User: A leucine, beside a cysteine and a tyrosine, stands out in this largely charged site on a Bacillales protein, the Protein NO VEIN C-terminal domain-containing protein.

The target sequence: MDKRKKLLITAFYLAKFNEEAVRNLGYAGFREAFNKIGERLDYSPNSVKNRRDDFDPLFGHRAGWHQIELSKSNLEIVDSFDHLSEEALRAIVLDLLDEGSSIEPFSLFNVSKQAPTYTTRGVTGKKAEVFFMDWFAEHYPHDVLVDTRDLGCGYDFEVENSDRVFEVKGLSGDNGGVLFTDKEWTIAAEKQDNYHLVLVKECFSDEPTVEVYSNPHLKFNPKKQITTVINVNWGISSSDLNNKERD

The starting minibinder, 71 residues long: GREEELQRVRALKKQVRDEFFPHVQRIKELAEGENAGEVSDEEWQRLFARKQELAAEFDEYNSQLAALNRQ

The two are predicted to dock like this:
């Protein structure tokens, strides 16, 4: 893995998990984190800090005059790693910093050469869903929105005493594509005009926007995407276990 | 007729949903409670299996509603 990619993955981890990341990597604070990570990856501490700050639009913590829109490289990192737990991402980062990584994560970045636009499901998706619930209550005060996300039914919300259902997709910026699972797209085809795509744009800004598309299956022509997810596991063989001294 | 069947299936779908949410809430409370380790593996399997059954029933009623609405 090249050293810039190691930097971007580490920076994303620091941005997403913030103080927890610093503590769990064993650093006293962010200054030490930037210095030590910079030493290990051969970057200045400022470069480490700046690459972490580049992810600020996703996490909604730093509105300001210089809020940075995410680059394509940063969006690819988010798409590849945002679904991981803190523990899983921490293990990857520790390996990258130690140079002895057994991880071959380049297939995670071997995405389509068509430079696909990604949406994230973690933080962006949750923010979009919360904003939509408030937006819906404001615009349809006589309708009751029912949270169906735990049902795995192909949409996020339905309306009480109605056939209307809603699938919420979030974008951190004003532009980007969205992904439907096979279940979501199948249900969209079945429910037709009753199925609504809700697109919440600029989810982390002070003024998110909501766009609603009824019957998205009729309106849009998505391309099928098949993605291989690389899982990192650490196996201790039975032979290794049997040949080591116990406490 | 069709409208009567729509109302029947909507009611059945609502019944399944109304059982599902308290069931999921019970699972969350048991998992987060101080006595989570006292719940047997067999009881966890039964709780998760019932959750899956309710979700599958909900999907079935959704399919029936979609088919009726297309008529």

How do they meet?

Reply: The binder's two helices set phenylalanines against that leucine, target L151, with salt bridges around them. All structures and effects of changes here are computed, not measured. Each variant is built on and compared with the incumbent, the best design so far.

User: Take R to T at position 10 and R to I at position 17, in helix 1. Binder R10 pairs with target D163, while R17 rests on target V146 and pairs with E158 and E160. Is predicted binding increased, decreased, or unchanged?

Reply: Greatly decreased, and no reliable pose emerges. Removing positive charges that face acidic residues is the likely cause, though neither change can be blamed alone.

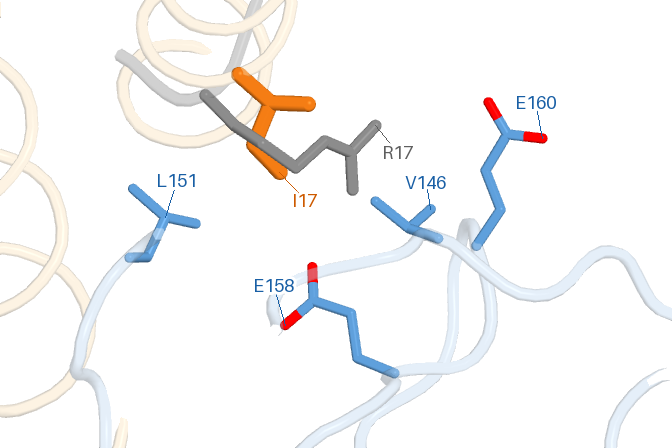
R to I at position 17, old side chain gray and new orange, with target V146, L151, E158 and E160 in blue. Only one of the repeated predictions is pictured each time, with dashes for its possible hydrogen bonds; the text goes by what most predictions agree on, which may be fewer bonds.

User: Binder F21 lies against target V146 and L151, and binder A66, in helix 2, against E190. Would F to H at position 21 with A to S at position 66 be a gain or a loss?

Reply: A predicted gain, making this the incumbent. H21 hydrogen-bonds to the backbone of target D147, while S66 stays against E190. Polar side chains may suit these spots, but their contributions cannot be separated.

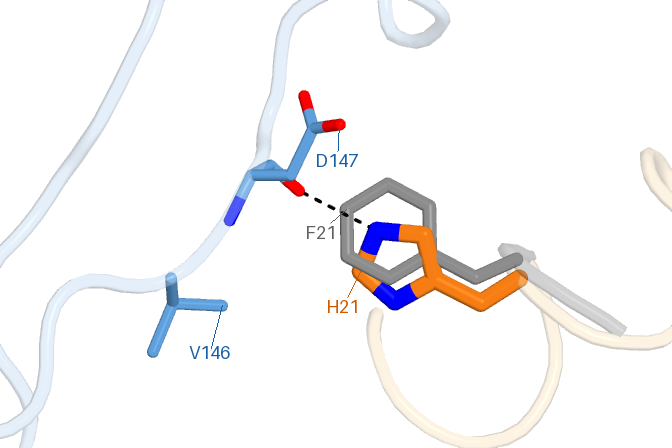
F to H at position 21, overlaid near target V146 and D147.

User: Binder F20 sits against target D150 and L151, and binder N62 hydrogen-bonds to Y155 and K191. Which direction does modelled affinity move with F to I at position 20 plus N to W at position 62?

Reply: Sharply downward, with no dependable placement of the binder. Isoleucine may cover the leucine poorly, tryptophan may crowd a polar spot, or both.

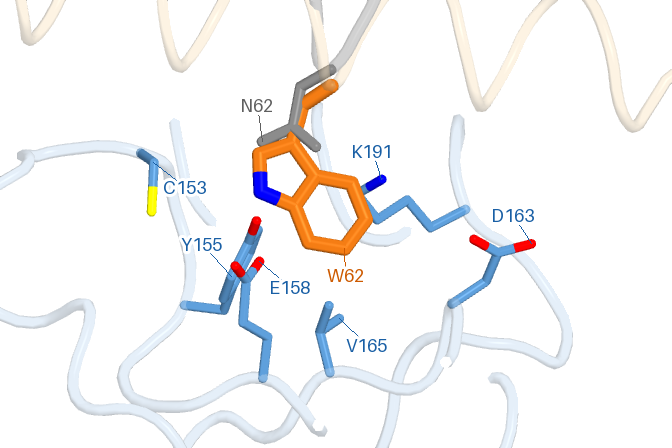
N to W at position 62, overlaid near target C153, Y155, E158, D163, V165 and K191.

User: Binder E19, in helix 1, has no lasting target contact. Tell me plainly whether E to V at position 19 helps or harms predicted binding.

Reply: Neither, really, so the incumbent stays. V19 makes no lasting contact either. The pose shifts, bringing binder A31 to target E39 and binder D41 and W44 to target S44, without evident benefit.

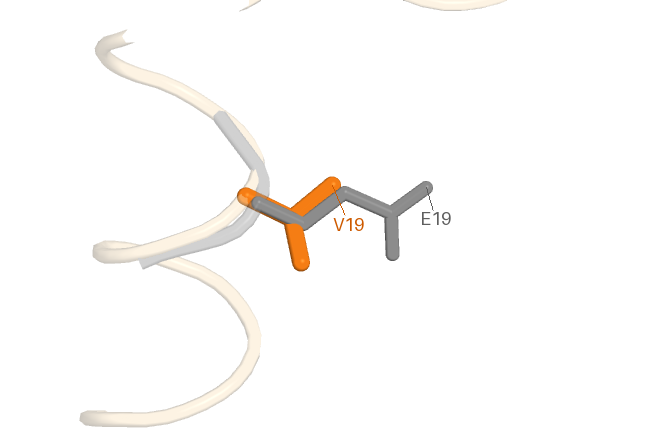
E to V at position 19, with no target residue close enough to draw.

User: Now R to E at position 10 and K to Y at position 51. Binder R10 pairs with target D163, while K51, in helix 2, grazes target D150. Classify the effect.

Reply: Predicted binding is greatly decreased, and the pose becomes uncertain. Glutamate probably repels D163. Both variants lacking R10 fare badly, though each carries another change.

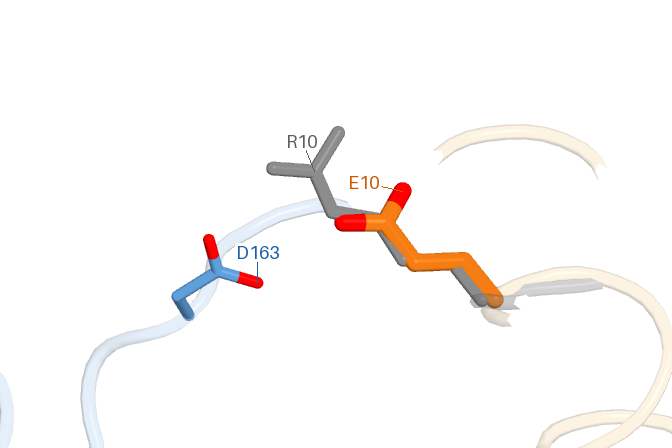
R to E at position 10, overlaid near target D163.

User: Binder G37 lies in the loop, without stable target contact. Is G to A at position 37 a gain or a loss?

Reply: Neither one in the prediction, and it is not kept. A37 also lacks stable contact. In a shifted pose, binder A31, E32 and W44 meet target E39, K36 and S44 respectively, while binder V24 loses its packing against D150.

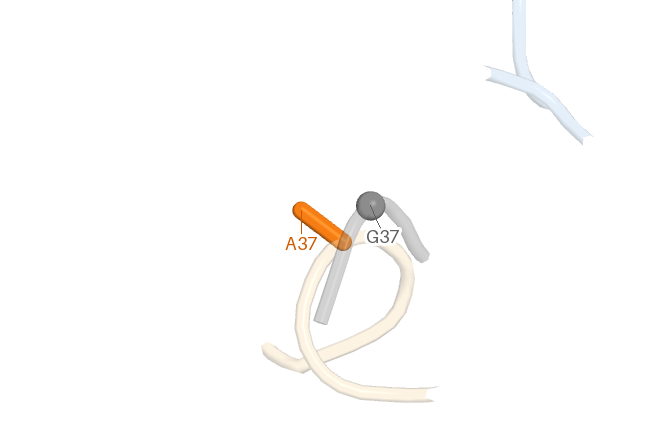
G to A at position 37, with no target residue in drawing range.

User: Binder K13, in helix 1, pairs with target E158 and sits near the like charge of K191. Which way does affinity move with K to R at position 13?

Reply: Upward, as computed, giving a new incumbent. R13 keeps both neighbours and adds a hydrogen bond to target Y155. The pose shifts, and binder S66 hydrogen-bonds to K191. Arginine's broad tip probably reaches the acid and the tyrosine together.

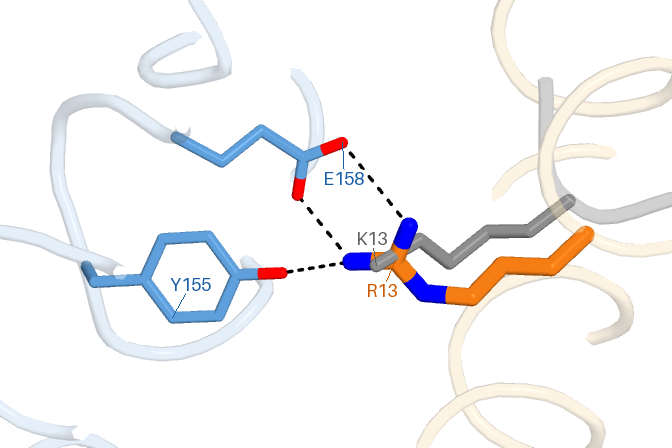
K to R at position 13, with target Y155 and E158.

User: Does F to Y at position 20, the ring against target D150 and L151, help or harm?

Reply: It harms predicted binding badly. Y20 keeps that packing and hydrogen-bonds to the D150 backbone, but binder S66 loses its bond to K191 and binder R70 leaves Q192. Accommodating the hydroxyl may cost more than its bond returns.

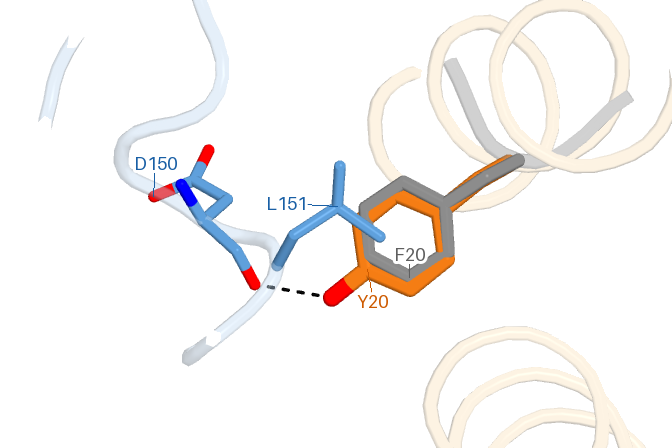
F to Y at position 20, with target D150 and L151.

User: Binder P22, within helix 1, has no persistent target contact. Classify the effect of P to A at position 22.

Reply: Predicted binding is increased, and this becomes the incumbent. A22 has no persistent contact either, and binder K28 loses its salt bridge to target D150, so contacts do not explain the gain. Replacing proline may make the helix more regular.

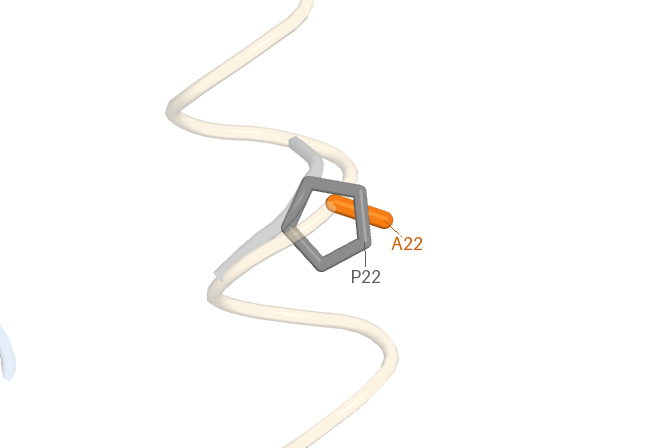
P to A at position 22, with no target residue near enough to show.

User: On this incumbent, F20 still rests on target D150 and L151. Would F to Y at position 20 now be a gain or a loss?

Reply: A predicted loss, though less severe. Y20 again keeps the packing and bonds to the D150 backbone. No contacts disappear elsewhere, which suggests that the hydroxyl itself suits this spot poorly.

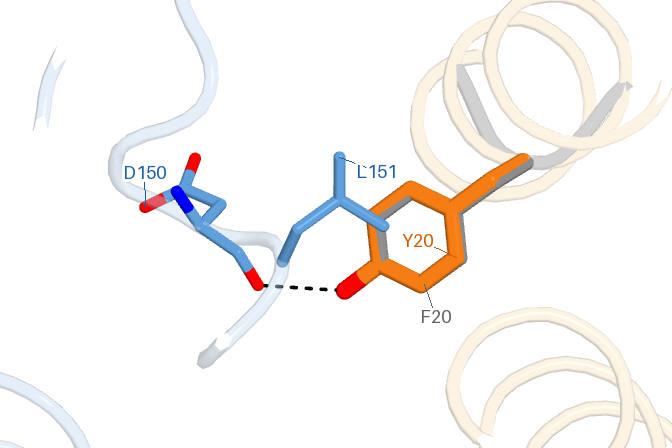
F to Y at position 20, overlaid beside target D150 and L151.

User: Take F to A at position 20 with R to Q at position 70. Binder F20 covers target D150 and L151; R70, ending helix 2, bonds to the target's E190 backbone and leans on Q192. Where does expected affinity go?

Reply: Far downward. A20 only brushes L151, and Q70 keeps the backbone bond but loses Q192. Binder H21 and S66 lose their hydrogen bonds, although binder V24 and K28 pick up D150. Losing the ring plausibly matters, but its effect is not isolated.

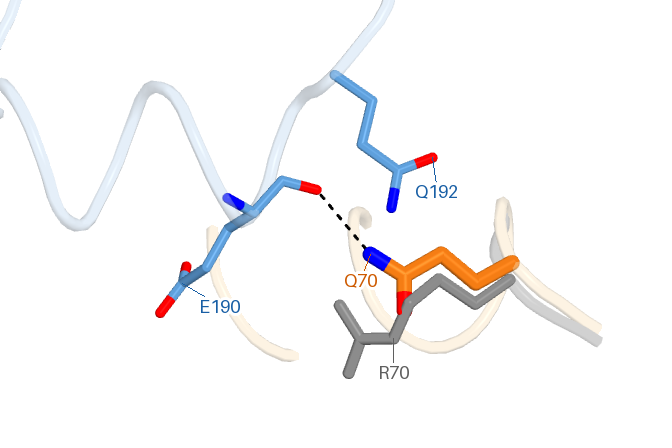
R to Q at position 70, overlaid near target E190 and Q192.

User: Binder S66 touches target E190 and hydrogen-bonds to K191. Tell me plainly whether S to N at position 66 helps or harms.

Reply: Neither, by the prediction, so serine stays. The pose shifts, and N66 touches and hydrogen-bonds to both residues. The added bonding may merely replace bonds to water.

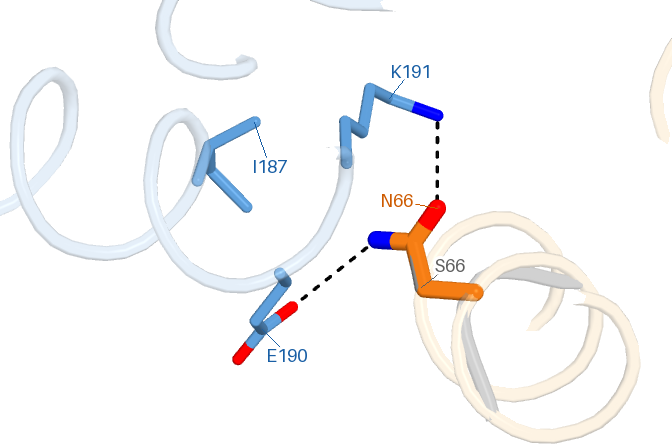
S to N at position 66, overlaid near target I187, E190 and K191.

User: In helix 2, binder N62 hydrogen-bonds to target Y155 and K191, and binder S63 skims E190. Classify N to D at position 62 with S to R at position 63.

Reply: Computed binding is increased, and both changes enter the incumbent. D62 keeps the Y155 bond, nestles against that tyrosine and forms a salt bridge with K191, while R63 only skims E190. The new charge pair is a plausible reason, though neither change is tested alone.

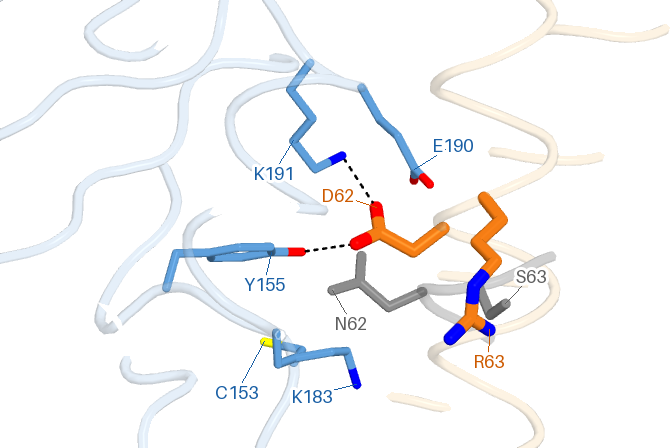
N to D at position 62 and S to R at position 63, with target C153, Y155, K183, E190 and K191.

User: Binder V24, in helix 1, lightly contacts target D150. Is V to M at position 24 a gain or a loss?

Reply: Neither one is predicted, so valine remains. The pose shifts, but M24 still hardly reaches D150, suggesting that extra length finds little to grip.

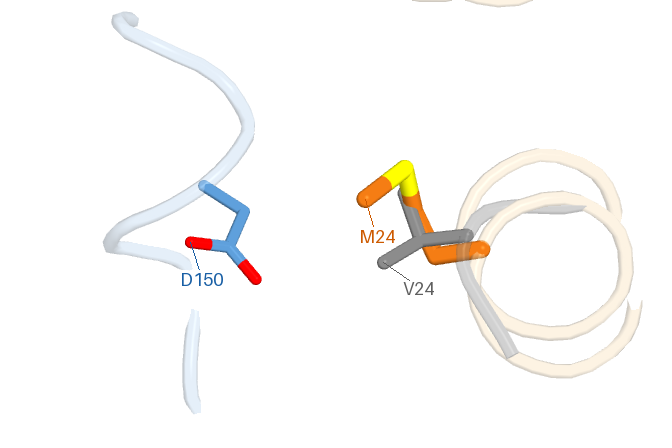
V to M at position 24, overlaid near target D150.

User: Binder E53, in helix 2, holds no regular target contact. Which direction does affinity move with E to I at position 53?

Reply: Nowhere; predicted affinity stays put, as does the incumbent. I53 finds no regular partner either, which probably explains the indifference.

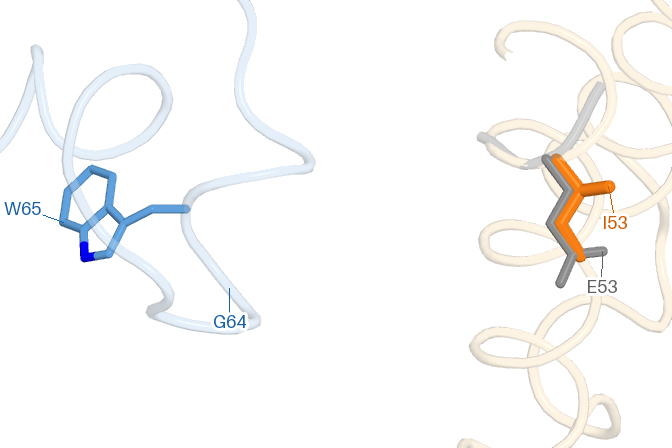
E to I at position 53, with target G64 and W65.

User: Which design is best overall, and what does this target want?

Reply: The incumbent carrying R13, H21, A22, D62, R63 and S66 is predicted to bind far better than the start, with a confidently modelled interface.

Its sequence: GREEELQRVRALRKQVRDEFHAHVQRIKELAEGENAGEVSDEEWQRLFARKQELAAEFDEYDRQLSALNRQ

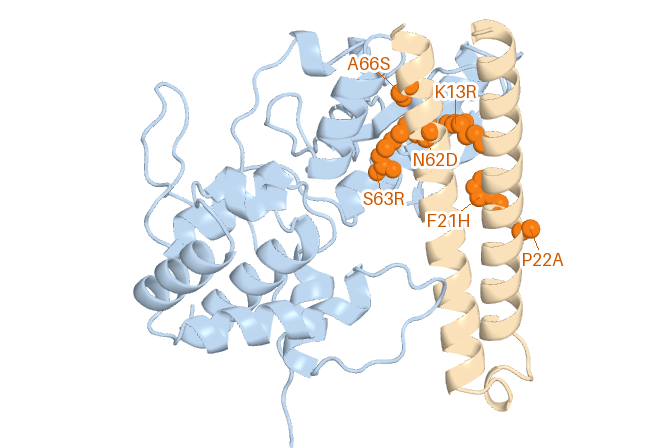
The final complex, target pale blue and binder pale orange, with side chains that differ from the start as orange spheres.

The predictions favor a small hydrophobic centre surrounded by complementary charges. Binder F20 and F58 cover target L151, with F58 also against C153. On helix 1, positive R10, R13, K14 and R17 face target E158, E160 and D163. Arginine is preferred to lysine at 13, and alanine to proline at 22, while H21 bonds to the target's D147 backbone.

On helix 2, acidic D59 and D62 pair with target K183 and K191, and polar S66, N69 and R70 bond to target K191, D163 and the E190 backbone respectively. The roles of binder K14, F58, D59 and N69 rest on modelled contacts alone.

The predictions disfavor tyrosine at 20, along with the combined changes that remove that ring, strip positive charge from 10, 17 or 70, or put tryptophan at 62. They give no advantage to hydrophobic swaps at 19, 24 or 53, and an extra hydrogen bond does not by itself make a better design.